Client: Which surface of the target does this nanobody cover?

Consultant: The target is a bacterial toxin of the RelE/ParE family, from a type II toxin-antitoxin system. The binder covers an exposed strand near its N terminus and the neighbouring helices, where hydrophobic side chains lie among charged and polar ones.

Client: Here are the sequences, each numbered sequentially rather than by an antibody scheme.

Target: MYKIELRRQAIKDFKDIPSDYASLISKHIDLLEQNPRPTDSKKLKGDAGHSLRVGVYRVLYDIDDKVQLVTIYRIKHRREAYR

Starting binder: QVQLQESGGGLVMTGGSLRLSCAVSGRTSNPLSYAWFRQAPGKEREFVSGMIKYVSNTYSADSVKDRFTISRDKTKNTVYLQMNSLKPEDTAVYYCAASFLIGIEVLYNEGLMDYWGQGTQVTVSS

Computed backbone of the complex, before any changes:
Amino acid sequence: MYKIELRRQAIKDFKDIPSDYASLISKHIDLLEQNPRPTDSKKLKGDAGHSLRVGVYRVLYDIDDKVQLVTIYRIKHRREAYR
Amino acid sequence: QVQLQESGGGLVMTGGSLRLSCAVSGRTSNPLSYAWFRQAPGKEREFVSGMIKYVSNTYSADSVKDRFTISRDKTKNTVYLQMNSLKPEDTAVYYCAASFLIGIEVLYNEGLMDYWGQGTQVTVSS
């Protein structure tokens, strides 16, 4: 099972998200513990990691399989996710 | 809605230990912040210890730092407060609180908590 950690900027991103949507995002983030590469996630180009789709939001994260760690570094609206 | 139910309070001698539990139940909501507050007779409710979901660091008031430890068991959906080296000034009603807001400043601010337990009495005798 993977451990999930938020970086500081992802904590800040979460603050701007409406609470019901933040709860939905948290439920989808929790599923990464069992499968860090679900079908609603895609690998991004370069060293940008992965993007998990949750409605209009994208959860940007890195996977470290050696220590079984998922690090979430951004949570962005889909229109802003790749800027 | 989320419901919080504290347990584990009681009477304990100075120097003793207690572990408080806060069972988190209700609809499948996942609060992002958890905190313990306490209120001694005749005093305002004050922050004790808090944690943020997905963040390894925990935060505690200076008066309980190194004696009290907050933790969460996600399998049981239960938040704990381990209280060691208890002193008579720790006597209070202890409240579990949770918020859908995230951030260190949320932990310290009782006004930003969305849900509260009913409280459990801790009495530390000489």

Consultant: All the structures and binding effects we discuss come from calculation, not experiment. Each candidate is built on the best design so far, the incumbent, and compared with it.

Client: What happens with Thr28Gln in CDR1 plus Tyr54Val and Ser56Tyr in CDR2?

Consultant: They are predicted to weaken binding greatly, and no reliable complex emerges. In the incumbent, Tyr54 nestles against target Ile4, Leu6, Ile29 and Asp30, hydrogen bonds to Ser26 and Asp30, and pairs its backbone with Leu6. Binder Ser56 hydrogen bonds to target Lys3 and Glu5, while Thr28 only grazes Lys27. The CDR2 changes are the likelier culprits, though their effects can't be separated.

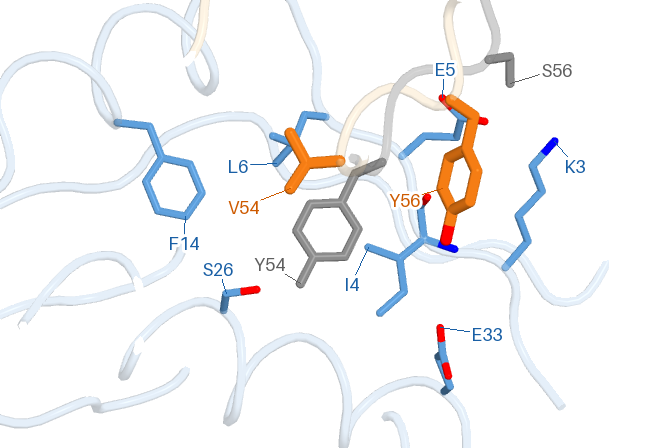
Tyr54Val and Ser56Tyr laid onto the earlier pose near target Lys3, Ile4, Glu5 and Leu6, with old side chains gray, new ones orange and target residues blue. The close-ups each come from a single predicted structure, whose polar contacts are dashed; the discussion ignores those that don't recur across predictions.

Client: And Ser29Ala, Leu32Phe and Tyr54His?

Consultant: This candidate is also predicted to weaken binding sharply, leaving its placement uncertain. Binder Ser29 only brushes the target, but Leu32 rests on target Phe14. Phenylalanine might crowd that contact, and histidine offers a smaller, more polar ring to the hydrophobic patch under Tyr54.

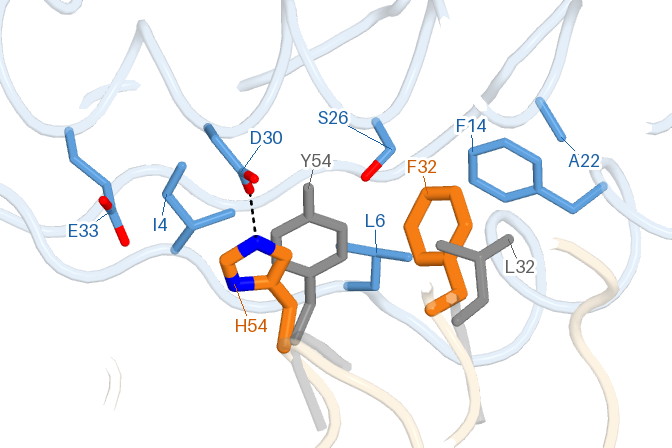
Tyr54His and Leu32Phe with target Ile4, Leu6, Phe14 and Asp30.

Client: What about Lys53Val in CDR2, with Phe100Tyr and Glu105Lys in CDR3?

Consultant: A large loss of binding is predicted, with no dependable pose. Binder Lys53 forms a salt bridge with target Asp30 and a hydrogen bond to Ser26, neither possible for valine's side chain. Binder Glu105 pairs with target Lys15, which lysine would repel. Either could matter, as could altering Phe100 where it meets target Ser19.

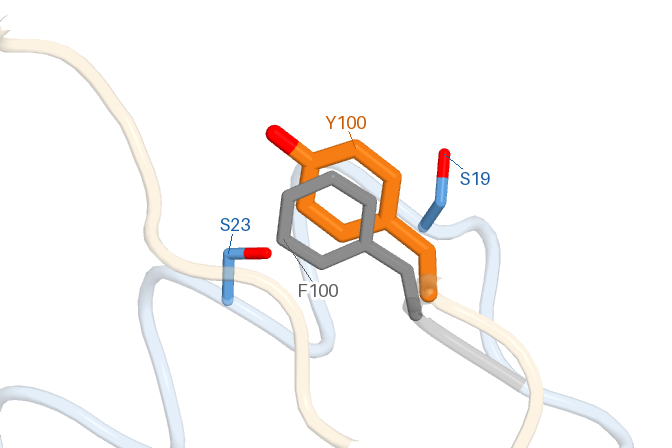
Phe100Tyr beside target Ser19 and Ser23.

Client: How does Leu101Lys in CDR3 fare?

Consultant: It is predicted to strengthen binding, and this candidate becomes the incumbent. The leucine has no stable target contact, and the lysine merely grazes target Ser19. A charged side chain may suit an exposed position better, but the contacts don't explain the gain.

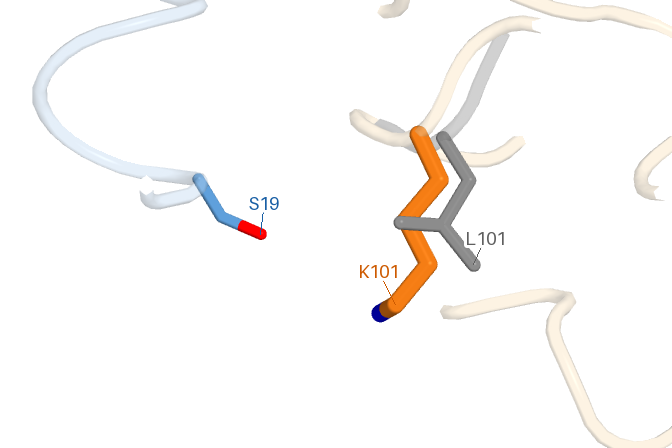
Leu101Lys near target Ser19.

Client: Suppose we make Lys53Asn and Tyr54Met.

Consultant: Together they are predicted to weaken binding severely, and the binder finds no convincing position. Asparagine lacks the charge to pair with target Asp30, while methionine replaces a rigid ring with a flexible chain over Ile4, Leu6 and Ile29. Both losses plausibly contribute.

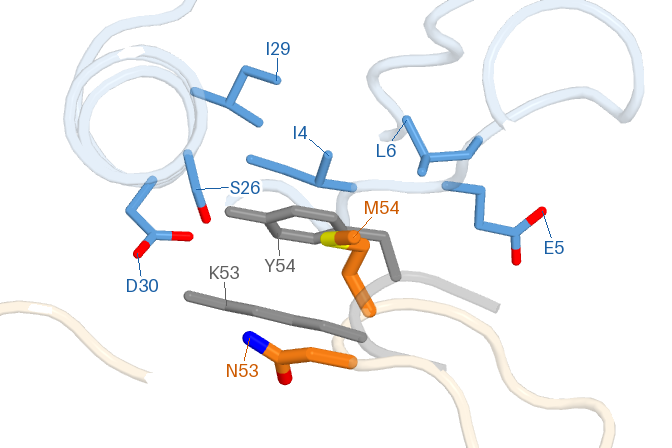
Tyr54Met and Lys53Asn laid onto the earlier pose near target Ile4, Leu6, Ser26 and Asp30.

Client: What do Thr28Pro and Tyr54Arg do?

Consultant: They are predicted to weaken binding greatly. Arg54 keeps the backbone pairing with target Leu6, touches Ile4 and Leu6, and forms salt bridges with Asp30 and Glu33, but loses Ile29 and Ser26. Pro28 no longer reaches target Lys27. Binder Ser56 gains a backbone hydrogen bond to Glu5, yet Leu32, Phe100 and Ile102 come away from target Phe14, Ser19 and Lys15 respectively. New salt bridges apparently can't repay so much lost packing.

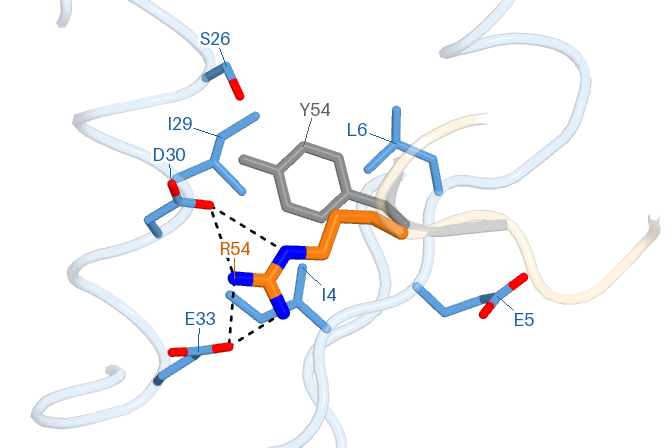
Tyr54Arg with target Ile4, Leu6, Asp30 and Glu33.

Client: How about Tyr54Ser, Val55Leu and Ile102Met?

Consultant: The prediction is much weaker binding, without a trustworthy structure. Serine offers a hydroxyl but none of tyrosine's bulk. The other mutations reshape hydrophobic contacts too: binder Val55 sits against target Ile11, and Ile102 spans Ile11, Phe14 and Lys15.

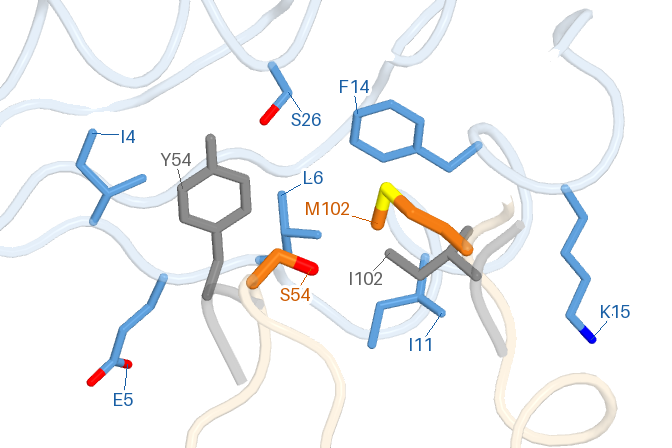
Tyr54Ser and Ile102Met laid onto the earlier pose near target Leu6, Ile11, Phe14 and Lys15.

Client: What is the effect of Gly103Glu in CDR3?

Consultant: It is predicted to weaken binding. Glycine just skims target Lys15. Glutamate lies against that lysine without forming a salt bridge, and the existing bridge from binder Glu105 disappears. The added side chain seems to disturb a pairing that is already in place.

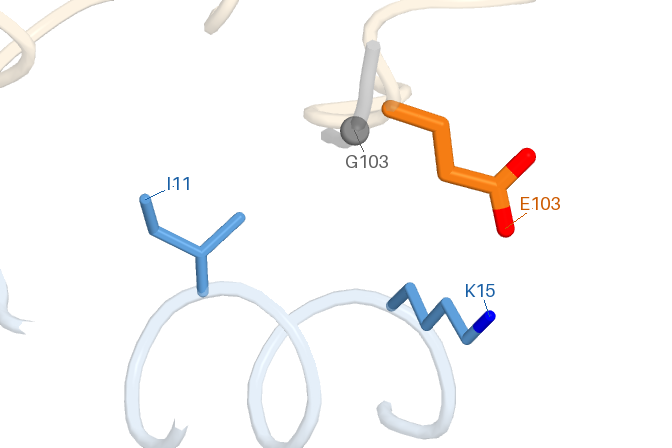
Gly103Glu near target Ile11 and Lys15.

Client: And Gly103Thr?

Consultant: This too is predicted to weaken binding. Threonine leans on target Lys15, and binder Leu32 picks up Ala22, but Ile102 loses Ile11 and Lys15. Since charged and neutral replacements both cost a neighbour its contacts, I infer that the loop needs glycine's small size or flexibility.

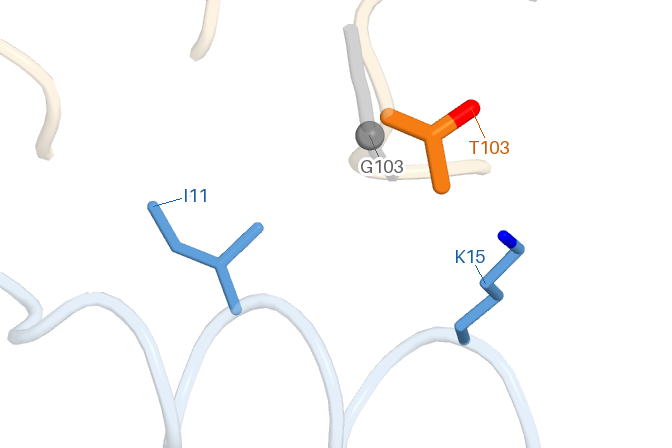
Gly103Thr near target Ile11 and Lys15.

Client: What about Tyr54Lys alone?

Consultant: That mutation is predicted to weaken binding drastically, and the complex becomes uncertain. Lysine could in principle pair with target Asp30, but its thin, charged chain probably covers Ile4, Leu6 and Ile29 poorly. Here the loss can be assigned to position 54 itself.

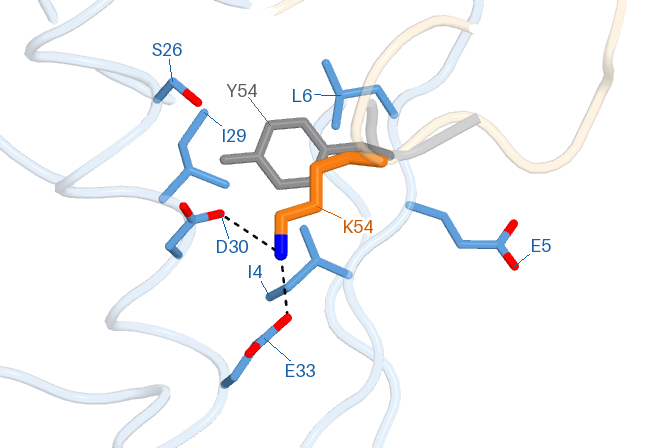
Tyr54Lys with target Ile4, Leu6, Ile29 and Asp30.

Client: What follows from Asn30Leu, Tyr54Gly and Glu105Tyr?

Consultant: Binding is predicted to weaken steeply, with no credible pose. Leucine can't reproduce the hydrogen bonds from binder Asn30 to target Ser26 and Asp30. Glycine removes the ring at 54, and tyrosine at 105 can't form the salt bridge with target Lys15. All three loops give something up, so blame can't be apportioned.

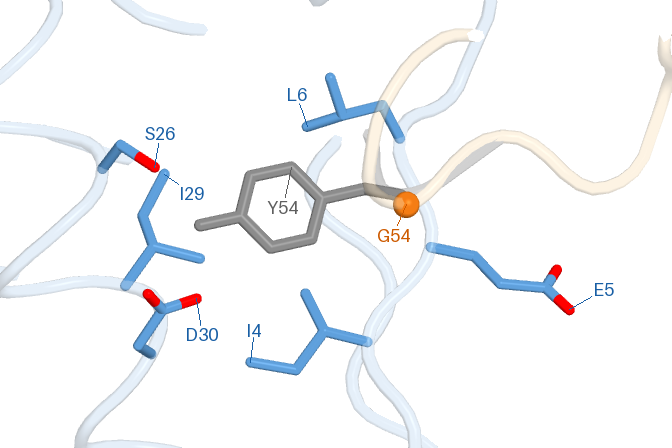
Tyr54Gly laid onto the earlier pose near target Ile4, Leu6 and Ile29.

Client: How do Asn30Thr and Val55Met compare with the incumbent?

Consultant: The pair is predicted to weaken binding. Thr30 only brushes target Ser26 and Asp30, where asparagine makes hydrogen bonds. Met55 keeps valine's contact with target Ile11, and binder Ser29 gains a hydrogen bond to Ser23. The lost bonds may be responsible, though methionine's extra flexibility could also cost something.

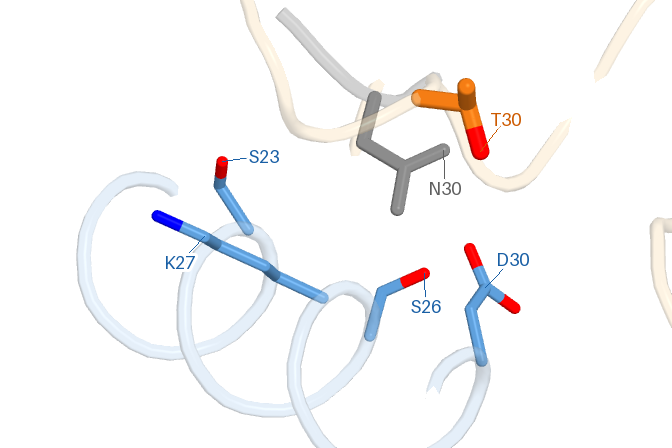
Asn30Thr with target Ser23, Ser26, Lys27 and Asp30.

Client: And Tyr54Phe?

Consultant: It is predicted to leave binding essentially unchanged, so the incumbent stays. Phenylalanine loses the hydrogen bonds to target Ser26 and Asp30, but touches both, still covers Ile4, Leu6 and Ile29, and keeps the backbone pairing. Binder Ser56 adds a backbone bond to Glu5, and framework Lys74 settles against Glu33. This suggests that the ring matters much more than its hydroxyl.

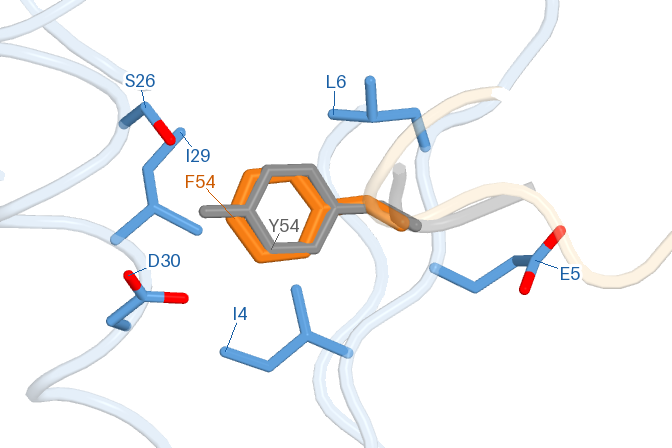
Tyr54Phe with target Ile4, Leu6, Ser26, Ile29 and Asp30.

Client: What happens with Asn30Asp and Glu105Asp?

Consultant: They are predicted to strengthen binding, giving a new incumbent. Asp105 keeps the salt bridge to target Lys15 with a shorter side chain, and Tyr54 now presses against Ser26. However, binder Asp30 loses asparagine's hydrogen bonds and sits near the like-charged target Asp30, while Phe100 leaves Ser19 and Ile102 leaves Ile11. These contacts don't account for the gain, and neither mutation can take sole credit.

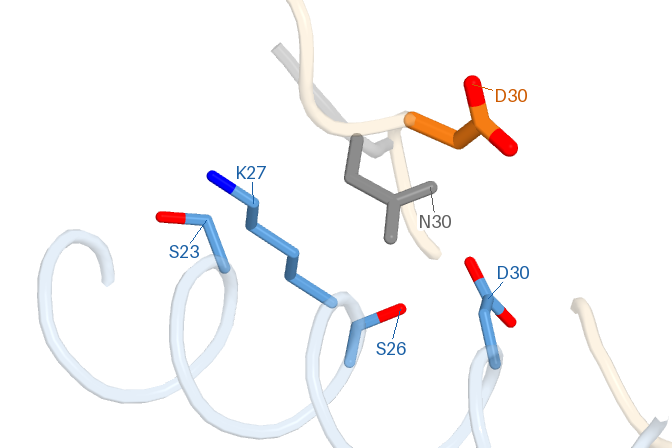
Asn30Asp with target Ser23, Ser26, Lys27 and Asp30.

Client: How about Ile52Leu in CDR2, with Glu110Pro and Met113Leu in CDR3?

Consultant: This combination is predicted to strengthen binding and is carried forward. None of these positions has a lasting target contact before or after, and Tyr54 loses its new packing against target Ser26. Proline may stiffen CDR3, but that is conjecture; the interface offers no explanation.

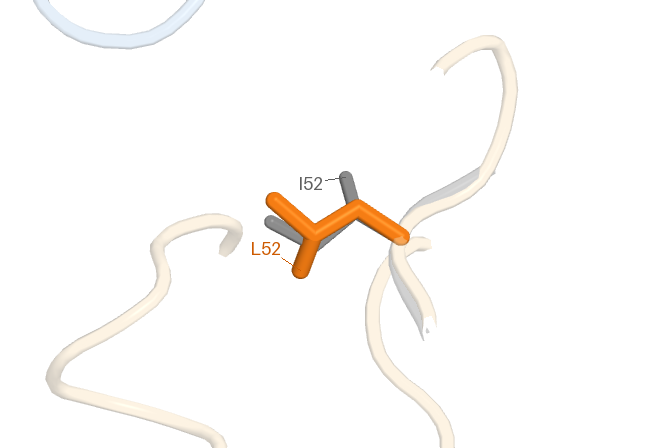
Ile52Leu, with no target residue close enough to be drawn.

Client: What about Val55Ile, Ile102Val and Gly103Ser?

Consultant: They are predicted to weaken binding greatly. Ile55 still meets target Ile11, but the shorter Val102 keeps only Phe14, losing Lys15. Ser103 grazes Lys15, whereas glycine in this incumbent grazes Ile11. Tyr54 regains its packing against Ser26, but binder Ser56 loses its hydrogen bonds to Lys3 and Glu5. Modest substitutions seem to loosen both loops, consistent with the earlier sensitivity at 103.

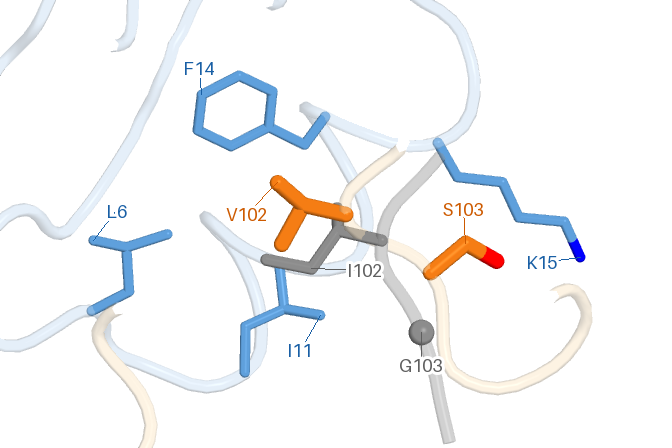
Ile102Val and Gly103Ser with target Leu6, Ile11, Phe14 and Lys15.

Client: And Pro31Val and Tyr34Trp in CDR1, with Leu107Ile in CDR3?

Consultant: The set is predicted to strengthen binding and becomes the incumbent. None of the three touches the target consistently, before or after, but other residues adjust. Binder Asp30 escapes target Asp30 and hydrogen bonds to Ser23, Leu52 reaches Ile11, and Tyr54 adds Phe14, although Ser56 loses Lys3. I infer that the mutations jointly reposition the loops, relieving repulsion and extending hydrophobic contact.

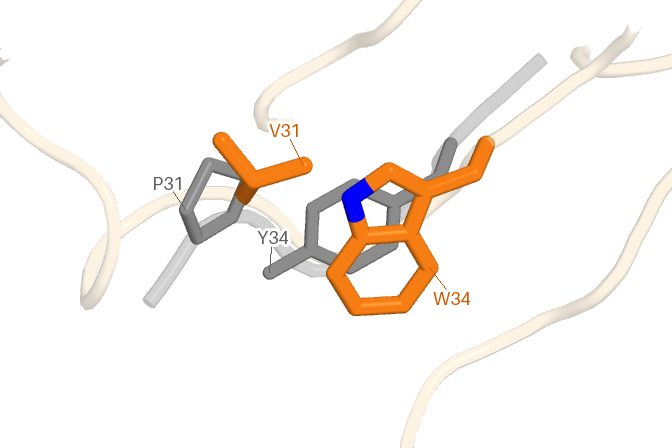
Pro31Val and Tyr34Trp, with no target residue close enough to be drawn.

Client: What does Tyr54Ile do?

Consultant: It is predicted to weaken binding heavily, and no reliable pose remains. Tyrosine now spans target Ile4, Leu6, Phe14, Ile29 and Asp30. Isoleucine is hydrophobic but short and branched. Since phenylalanine is tolerated, the site probably needs the reach and flat shape of a ring.

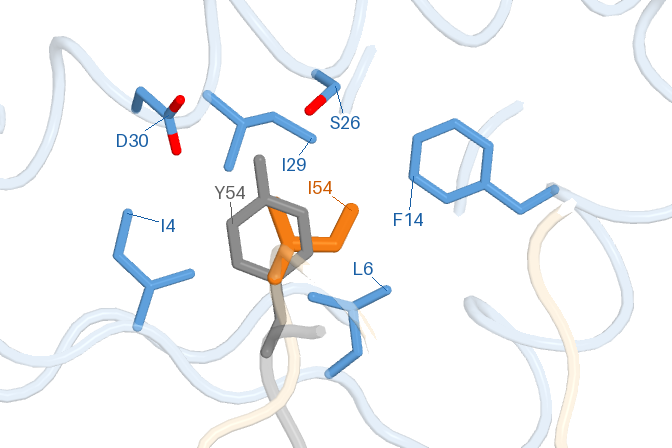
Tyr54Ile with target Ile4, Leu6, Phe14 and Ile29.

Client: How do Asp30Glu, Leu32Asp and Asp105Gly fare?

Consultant: They are predicted to weaken binding markedly, leaving the binder's position unresolved. Aspartate at 32 puts a charge where leucine meets target Phe14, and glycine at 105 removes the salt bridge and packing with Lys15. The longer Glu30 may also disturb the hydrogen bond to target Ser23. Any of these could contribute.

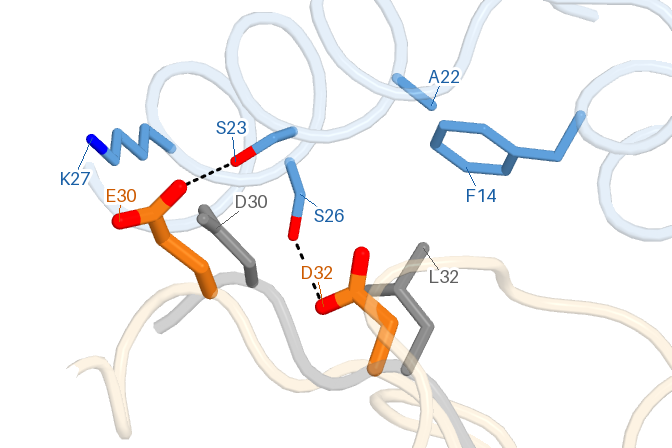
Asp30Glu and Leu32Asp with target Phe14, Ala22, Ser23 and Lys27.

Client: Which design comes out best overall?

Consultant: The incumbent carrying Asn30Asp, Pro31Val, Tyr34Trp, Ile52Leu, Leu101Lys, Glu105Asp, Leu107Ile, Glu110Pro and Met113Leu. It is predicted to bind far more strongly than the start, with a confidently modelled interface.

Its sequence: QVQLQESGGGLVMTGGSLRLSCAVSGRTSDVLSWAWFRQAPGKEREFVSGMLKYVSNTYSADSVKDRFTISRDKTKNTVYLQMNSLKPEDTAVYYCAASFKIGIDVIYNPGLLDYWGQGTQVTVSS

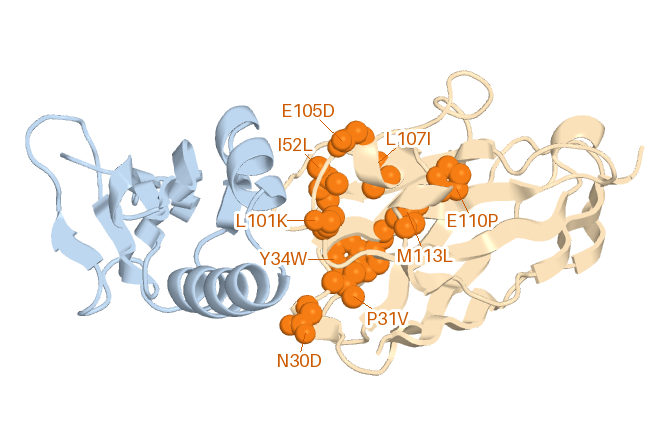
The final complex, with the target pale blue, the binder pale orange and side chains that differ from the start as orange spheres.

Client: So what does this target want from a binder?

Consultant: Above all, the predictions favor tyrosine or phenylalanine at binder position 54, covering target Ile4, Leu6 and Ile29 while its backbone pairs with Leu6. Around it, they favor hydrophobic side chains: Leu52 and Val55 against target Ile11, and Leu32 and Ile102 against Phe14.

The favored design also matches the surrounding charges, with binder Lys53 facing target Asp30, Lys74 facing Glu33, and Asp105 facing Lys15. Binder Ser56 hydrogen bonds to target Glu5, and binder Asp30 to Ser23. Support for these individual choices is less direct, since none is varied alone.

The predictions argue against non-aromatic residues at 54, even when they add salt bridges, and against replacing Gly103. Combinations that remove the charge at 53 or the acid at 105 also fare badly. They favor preserving that core and exploring nearby loop positions with little direct target contact, where most of the retained mutations lie.